Interface edits in an antibody Fv designed against an Erysipelotrichales post-transcriptional regulator

The starting design is an antibody Fv modelled against a helical face and a neighbouring loop of a post-transcriptional regulator from Erysipelotrichales.

Target, possibly a single domain: MYSINRLPKDIHFLIHSKAFEFGNEGIQKIDAQDIKDYLYNVTWKNKSELEYCDIIDDIMSLSFSVVFDYLKTKVIIEAKNKNISDFNDLIFK

Starting design: VH: EVQLQQSGPELVKPGASVKMSCKASGYDFALYSLHWVKQKPGQGLEWIGFIFELLRFRKYNEKFKGKATLTSDKSSSTAYMELSSLTSKDSAVYYCARDLLPGFALAYWGQGTTLTVSS VL: DVLMTQTPLSLPVSLGDQASISCRSSQSVLYNNGNNGLEWYLQKPGQSPKLLIYKGSNRFSGVPDRFSGSGSGTDFTLKISRVEAEDLGVYYCFQTLHFPLTFGGGTKLEIK

A model of the two together, with the target as the first chain:
């Protein structure tokens, strides 16, 4: 069991590699922090420890569609007047 | 009412470039992704890529990198696609389409722009 | 790329018949949240495609209830309970989980 609050350096490297895999054009990019935000706020919400293989599986199974949809929804809520409650169901559940 | 109005038909020679437009109305242009789709005559649909202007983000089908360039002008709510080094294989109808939130379902479509590349 | 295979390629029907169109993906399109990244479109002759079904089974606004989508993961079906003349055209499935986003090859619904 590994604490998700103290991830090993090789896991941080894996998250950076995942961000690179998503690759995107234009001025803005999906970076490792965006992937971490998704993992901690969605995948690992209410979790504190996981098996090492489960941590790897959770990172490796991320799709661009899932991460981008999360970021898109988050940015729209922030742009439209922050904390509009009727958008919470679209971001999280 | 969401509307996507595309530019008129184009007849061009091989080797040229063309830039077509998709003007959006009835929604906030920056808050939704706008996609481009190719359809060769009598054939199926092929996804080219999308723009999401709020993040200044663009994603391309690898098959169309180097062929298609997606841009936009937020002030006029208009998306553009430029196709370069045209060949007869580029002759098609090109659609713009806006997705839903959340997800990538293409809910609203332009009327299409017909591109004919002939010598 | 995820290959989307539709069957049949052509589906001749009489008006009032039931119709069933299959779509199979080479990889699962099931999201971790239990939603499927799978849509159905109808393209009538000379028109743009129109969204019918999203997330595998949800009818888009204005779509008649004679259209229903079912399936999960890799195998999906669109059913039309009583075909009307306005339903004729080419049906496409579309997957949205894996980039690049990919369409099926289409199924032409036509009069016998």

Binder residues are marked HC (heavy chain) or LC (light chain) and numbered sequentially along each chain; unmarked residues are the target's. CDR-H2 lies across Phe64, Phe68, Val75 and Ile76 and pairs its backbone with the loop at Glu25 and Ile27. CDR-H3 meets Asp69 and Lys72, while the light chain sits around Ser65 and Val66.

All structures and effects come from comparing computed models, not from measurement. Each mutant is judged against the parent, the best design up to that point.

The first mutant has phenylalanine in place of HC Gly103, a CDR-H3 residue whose backbone hydrogen-bonds to Asp69. The predicted call is worse. The phenylalanine only brushes Asp69 and the bond is gone. A bulky ring may suit this spot less well than small, flexible glycine.

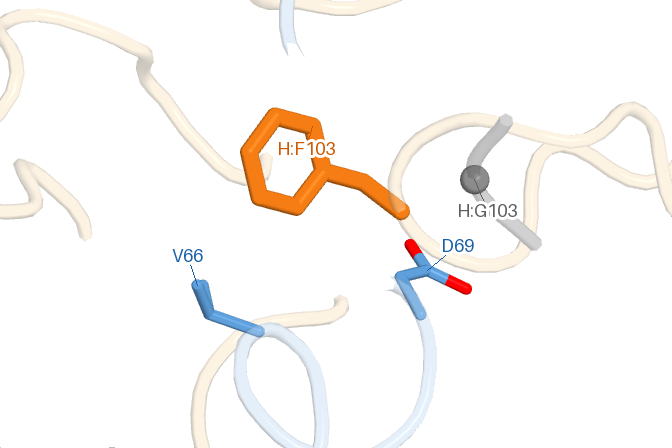
Phenylalanine in place of HC Gly103 near Val66 and Asp69, with old side chains gray, new ones orange and target residues blue. The close-ups each come from a single predicted structure, whose polar contacts are dashed; the discussion ignores those that don't recur across predictions.

Two CDR-H2 edits follow: alanine in place of HC Phe52, which packs against Phe68, Lys72 and Ile76, and glutamate in place of HC Arg58, whose backbone pairs with Glu25. Together they greatly hurt predicted binding. The model cannot place this mutant reliably. Removing a central ring and setting an acid beside Glu25 are both plausible causes.

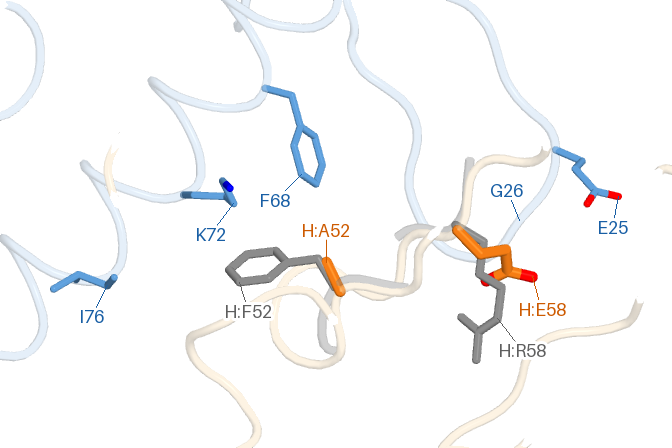
Alanine in place of HC Phe52 and glutamate in place of HC Arg58, with Glu25, Phe68, Lys72 and Ile76.

In CDR-H3, HC Leu101 rests against Lys72 and Ile76. Histidine in place of this leucine improves predicted binding, and the mutant becomes the parent. The histidine packs against Asp69, Lys72 and Thr73 and hydrogen-bonds to Thr73, although HC Leu31 and HC Phe52 lose their packing on Ile76. A polar ring probably suits this polar stretch of helix better than leucine does.

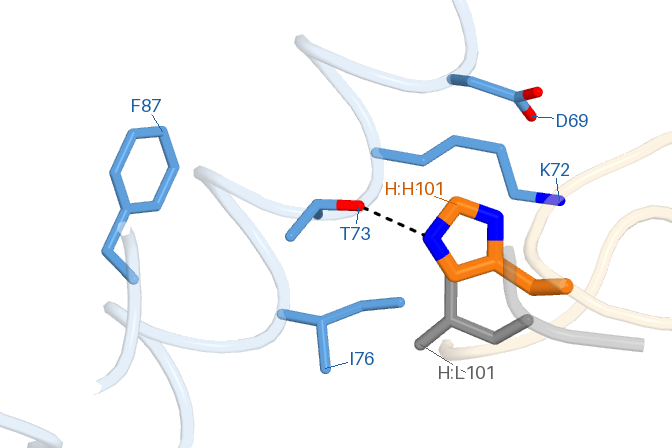
Histidine in place of HC Leu101, with Asp69, Lys72, Thr73 and Ile76.

Next comes lysine in place of HC Arg56, which in this parent packs against Ile27 and pairs its backbone with Gln28. Predicted binding is flat, and the parent stays. The lysine only grazes both residues, while HC Leu54 gains packing on Ala79. Arginine's particular contacts appear dispensable.

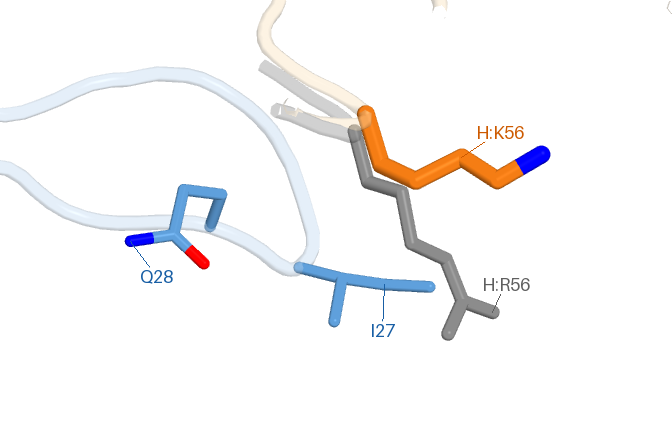
Lysine in place of HC Arg56, beside Ile27 and Gln28.

One mutant combines valine in place of HC Leu54, glutamate in place of HC Asp99, glycine in place of LC Thr96 and serine in place of LC Leu97. HC Leu54 packs against Val75 and Ile76, and HC Asp99 forms a salt bridge with Lys72. Both CDR-L3 residues bond to Ser65 through their backbones, and LC Leu97 also touches Ser63. After these edits, the binder is predicted to bind much more loosely. The salt bridge and the bond from LC 97 survive, but the valine misses Ile76, the serine leaves Ser63 and the glycine loses its bond. Several small losses may add up.

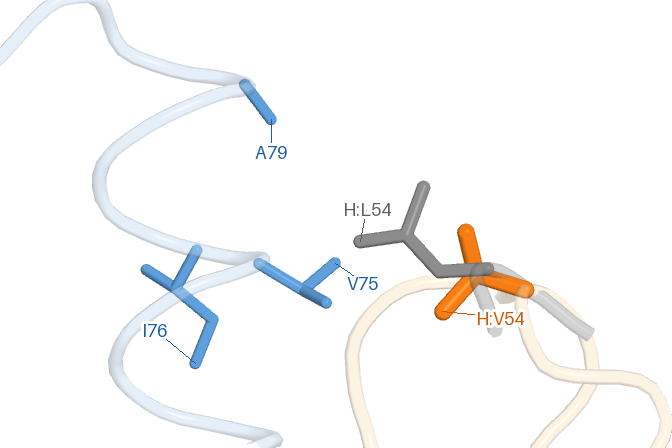
Valine in place of HC Leu54, with Val75, Ile76 and Ala79.

Another has threonine in place of HC Asp99, proline in place of HC Gly103, leucine in place of HC Phe104 and isoleucine in place of LC Thr96. The old residues supply the Lys72 salt bridge, the Asp69 bond, packing on Ser65 and Phe68, and a bond to Ser65, respectively. Introducing the set is expected to lower binding sharply. No dependable pose emerges. Threonine cannot form a salt bridge and proline has no backbone NH to donate, but no edit can be singled out.

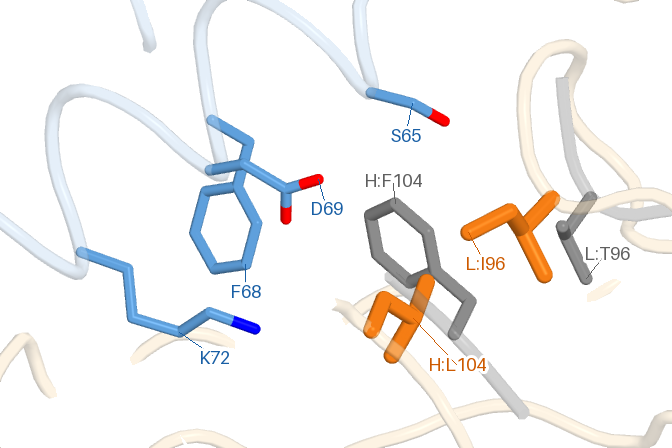
Leucine in place of HC Phe104 and isoleucine in place of LC Thr96, with Ser65, Phe68, Asp69 and Lys72.

The next mutant has leucine in place of HC Phe57, which spans Asn24, Lys29, Ile30, Phe64 and Phe68, and threonine in place of HC Pro102, which grazes Asp69. The prediction comes out worse. The leucine keeps only Phe64 and Phe68, and the threonine makes little contact. HC His101 loses its packing on Asp69 and Lys72, and HC Ser33 its bond to Lys72. On this parent, such losses may outweigh small gains elsewhere.

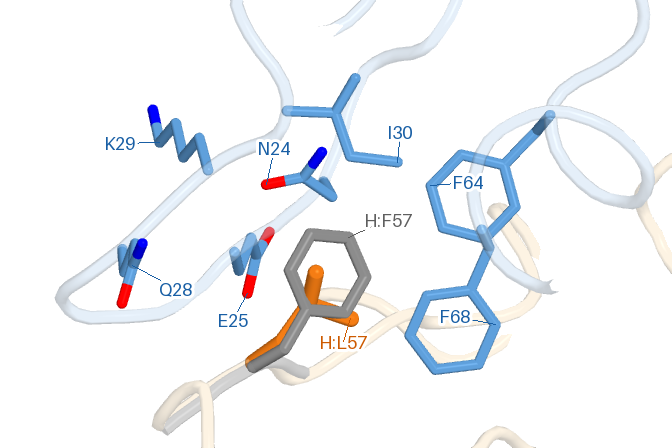
Leucine in place of HC Phe57, with Asn24, Lys29, Ile30, Phe64 and Phe68.

Within CDR-H3, consider arginine in place of HC Pro102, at the edge of Asp69, with threonine in place of HC Phe104, which lies against Ser65 and Phe68. The pair badly hurts predicted binding. The arginine only brushes Thr73, the threonine holds no lasting contact, and HC Phe50 comes off Phe64. Losing the ring from this aromatic cluster is the likelier cause, though it is not tested alone.

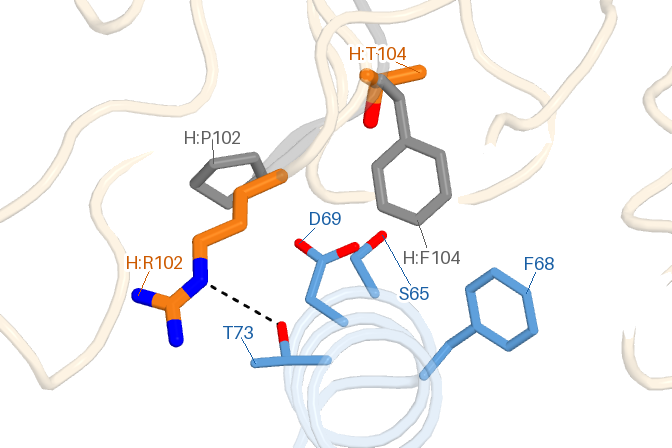
Arginine in place of HC Pro102 and threonine in place of HC Phe104, with Ser65, Phe68, Asp69 and Thr73.

A mutant spanning both chains has methionine in place of HC Leu54 (on Val75 and Ile76), lysine in place of HC Arg56 (on Ile27 and Gln28), proline in place of LC Asn32 (hydrogen-bonded to Tyr38) and methionine in place of LC Phe99 (on Phe64 and Ser65). The combination improves predicted binding and becomes the parent. HC Met54 keeps Val75, LC Met99 keeps Phe64, and the lysine again touches lightly. The proline trades the Tyr38 bond for packing on Val66, a suitably nonpolar partner. Since the lysine was neutral alone, the gain probably lies among the other edits.

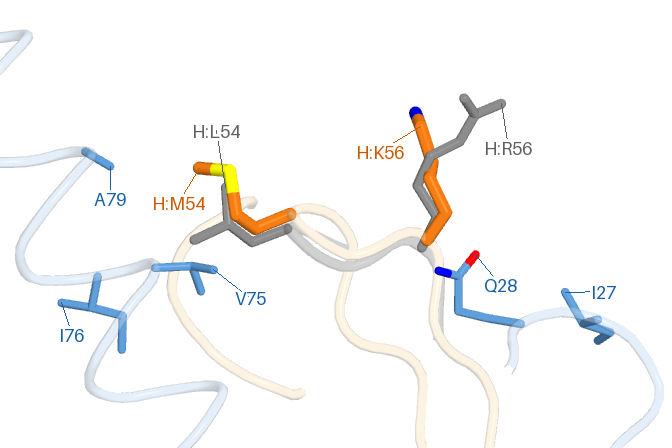
Methionine in place of HC Leu54 and lysine in place of HC Arg56, with Ile27, Gln28, Val75 and Ile76.

Leucine in place of HC Phe57 and threonine in place of HC Pro102 now return on the new parent, where the phenylalanine touches Ile30, Phe64 and Phe68 and the proline grazes Asp69. Predicted binding is up, and both edits are carried forward. The leucine packs against Asn24 and Phe68, the threonine stays peripheral, and HC Lys59 gains Asn24. HC His101 loses its packing and its Thr73 bond. The contacts do not explain the reversal, but the pair's effect evidently depends on its background.

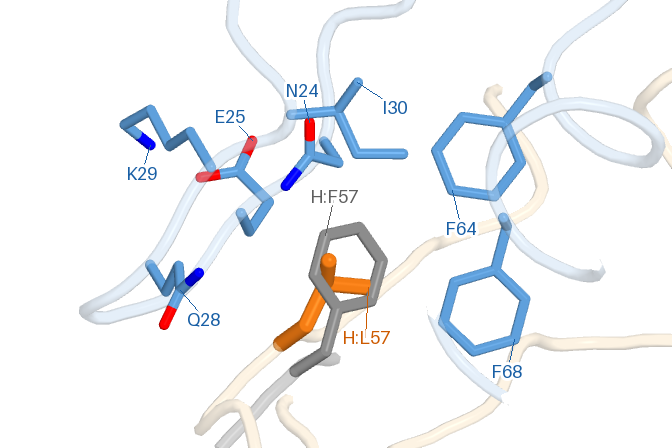
Leucine in place of HC Phe57, with Asn24, Ile30, Phe64 and Phe68.

The following mutant has tyrosine in place of HC Phe50 (on Phe64 and Phe68), phenylalanine in place of HC Leu55 (on Val75), serine in place of HC Arg58 (along Glu25) and serine in place of HC Phe104 (on Ser65 and Phe68). With these edits, the binder likely binds far more loosely in the model. Its position is uncertain. Adding a hydroxyl at HC 50 and removing the ring at HC 104 could both disturb the nonpolar packing around Phe68.

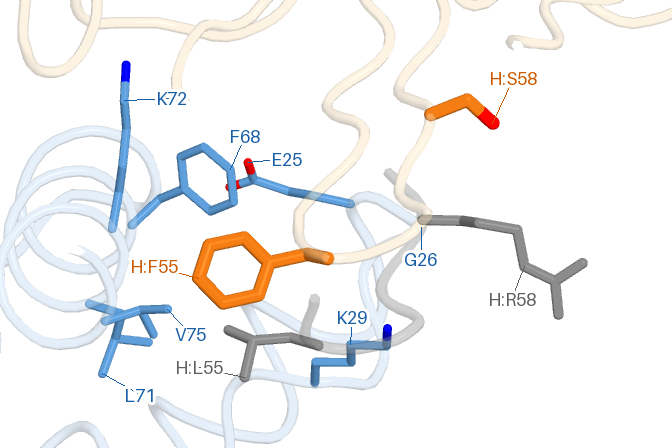
Phenylalanine in place of HC Leu55 and serine in place of HC Arg58, with Glu25, Gly26, Leu71 and Val75.

HC Arg58 packs against Glu25 and pairs with its backbone. Introducing isoleucine in place of this arginine is expected to leave binding intact, and the parent is unchanged. The isoleucine keeps both interactions and adds Gly26, while the light chain gains bonds to the backbone of Ile91 and Lys93. The backbone pairing seems to need no positive side chain.

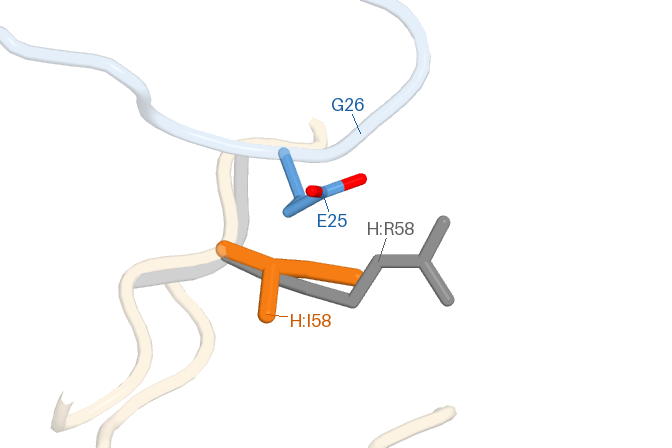
Isoleucine in place of HC Arg58, beside Glu25 and Gly26.

Next are asparagine in place of HC Ser33, now only grazing Phe68 and Lys72, and proline in place of HC His101, now only grazing Lys72 and Ile76. The computed call is no difference, so neither is kept. The asparagine packs against Phe68 and the proline's backbone bonds to Lys72. Histidine may be replaceable here because its earlier contacts have already faded.

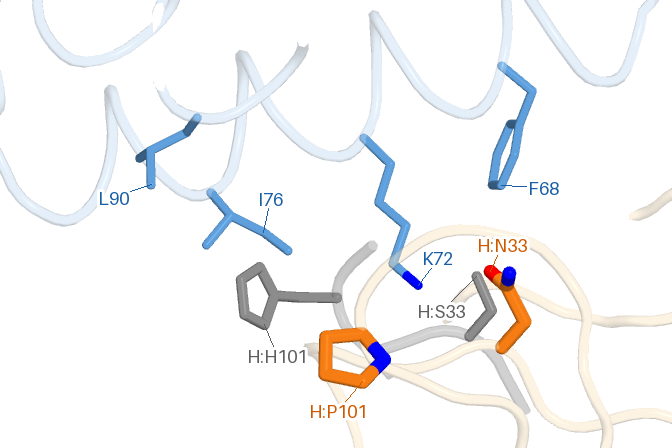
Asparagine in place of HC Ser33 and proline in place of HC His101, with Phe68, Lys72 and Ile76.

Consider tyrosine in place of HC Phe50, isoleucine in place of HC Leu55, glycine in place of HC Leu57 and proline in place of HC Phe104. HC Leu55 touches Val75, and the others all meet Phe68, along with Phe64, Asn24 and Ser65, respectively. The set severely hurts predicted binding. The model settles on no trustworthy arrangement, plausibly because so much of the packing around Phe68 changes at once.

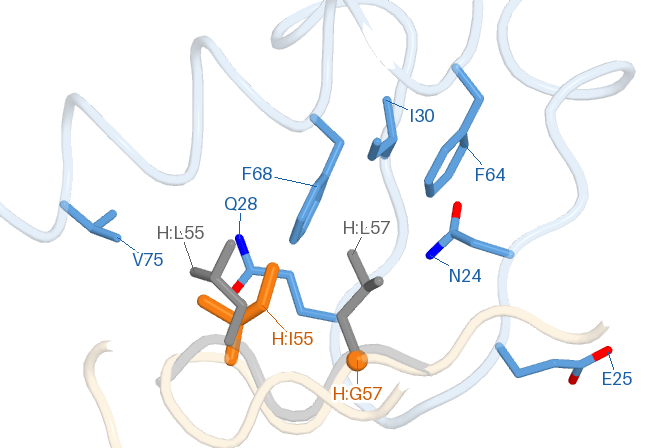
Glycine in place of HC Leu57 and isoleucine in place of HC Leu55, laid onto the parent's pose, with Asn24, Phe64, Phe68 and Val75.

HC Gly103 still bonds to Asp69 through its backbone. Phenylalanine in place of this glycine, tried on the current parent, weakens predicted binding. This time the bond survives, so its loss cannot explain both results. More likely the loop needs glycine's compactness or backbone freedom.

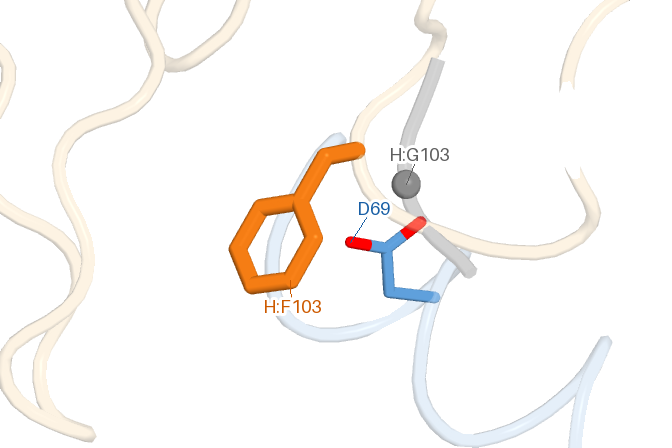
Phenylalanine in place of HC Gly103, beside Asp69.

Another mutant has phenylalanine in place of HC Ser33 and glycine in place of each of HC Lys56, HC Leu57 and HC His101. The serine and histidine sit lightly by Lys72, the lysine packs and pairs with Ile27, and the leucine touches Asn24 and Phe68. Predicted binding is far down against the parent. No reliable complex is found. Adjacent glycines may loosen CDR-H2, and the added ring may crowd the interface.

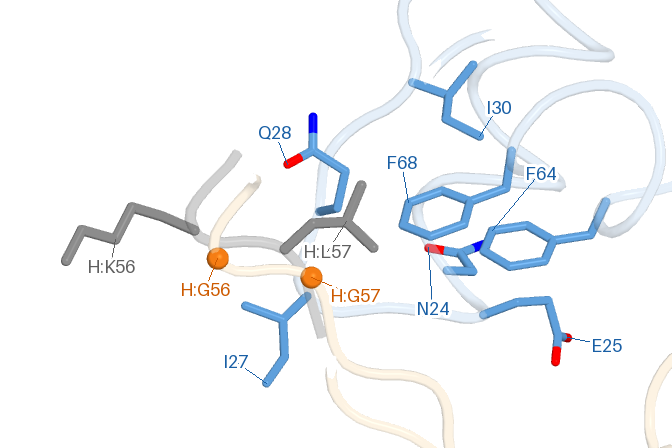
Glycine in place of both HC Lys56 and HC Leu57, with Asn24, Ile27, Phe64 and Phe68.

In CDR-H1, HC Leu31 grazes Ile76 and Ala79, and HC Tyr32 has no stable contact. After phenylalanine is put in place of each, the binder is predicted to bind as before, and the parent stays. Both rings touch the target only lightly, suggesting that they sit too far out to contribute much.

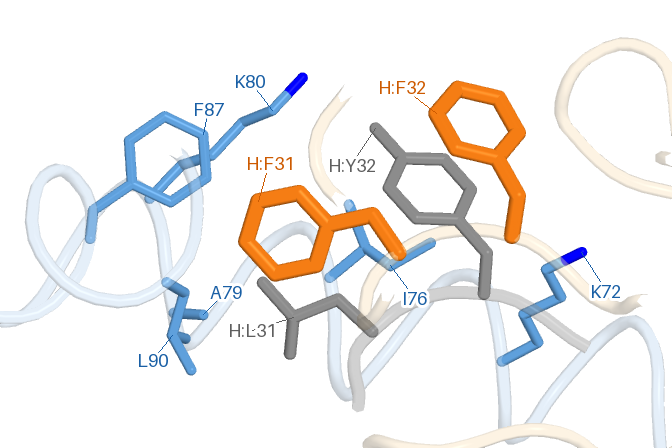
Phenylalanine in place of both HC Leu31 and HC Tyr32, with Lys72, Ile76 and Ala79.

A further mutant has arginine in place of HC Lys56, which packs and pairs with Ile27, and arginine in place of LC Pro32, which rests on Val66. Introducing both is expected to lower binding. HC Arg56 keeps the lysine's contacts, whereas LC Arg32 leaves Val66 and only brushes Thr43. Because arginine and lysine were earlier interchangeable at HC 56, the light-chain edit is the likelier cause.

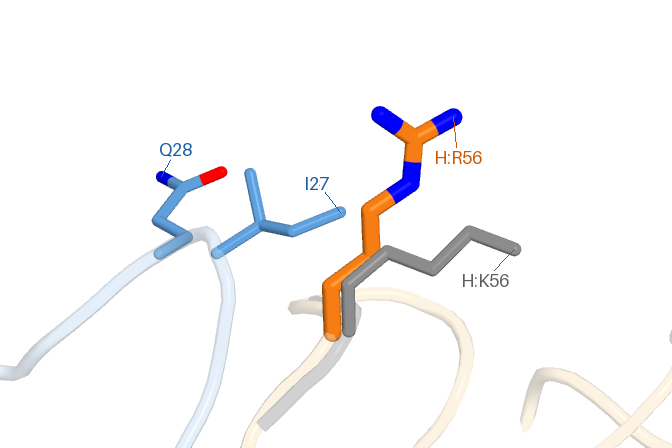
Arginine in place of HC Lys56, beside Ile27 and Gln28.

The best design is therefore the standing parent, carrying HC Met54, HC Lys56, HC Leu57, HC His101, HC Thr102, LC Pro32 and LC Met99. Its interface is confidently modelled, and its predicted binding is far better than that of the starting design.

Final design: VH: EVQLQQSGPELVKPGASVKMSCKASGYDFALYSLHWVKQKPGQGLEWIGFIFEMLKLRKYNEKFKGKATLTSDKSSSTAYMELSSLTSKDSAVYYCARDLHTGFALAYWGQGTTLTVSS VL: DVLMTQTPLSLPVSLGDQASISCRSSQSVLYPNGNNGLEWYLQKPGQSPKLLIYKGSNRFSGVPDRFSGSGSGTDFTLKISRVEAEDLGVYYCFQTLHMPLTFGGGTKLEIK

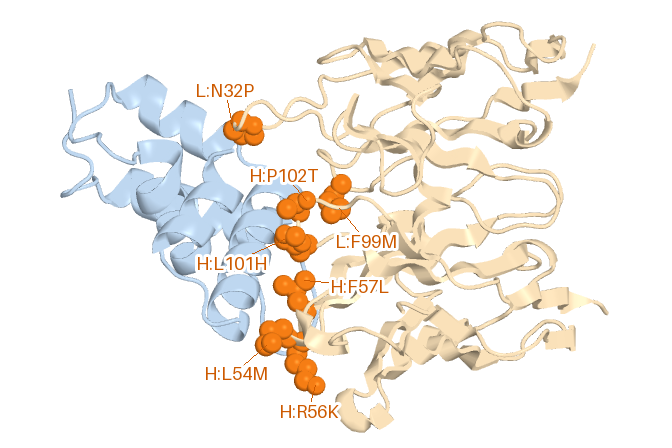
The whole final complex, with the target pale blue, the binder pale orange and side chains that differ from the start as orange spheres.

Against this target, the predictions favor nonpolar cover over Phe64 and Phe68: phenylalanines at HC 50, HC 52 and HC 104, flanked by leucine or, depending on background, phenylalanine at HC 57, and by methionine at LC 99. Aliphatic side chains at HC 54 and HC 55 cover Val75, and LC Tyr31 and LC Pro32 cover Val66. The polar anchors are HC Asp99 against Lys72 and backbone bonds from HC Gly103 to Asp69, from CDR-L3 to Ser65, and from CDR-H2 to Glu25 and Ile27. Histidine is favored over leucine at HC 101, though its contacts do not persist. HC 31, HC 32, HC 56 and HC 58 tolerate some substitution.

The predictions disfavor a bulky ring at HC 103 and probably arginine at LC 32. Every mutant that replaces HC Phe50, HC Phe52 or HC Phe104, or puts glycine at HC 57, fares far worse in the models, although always alongside other edits.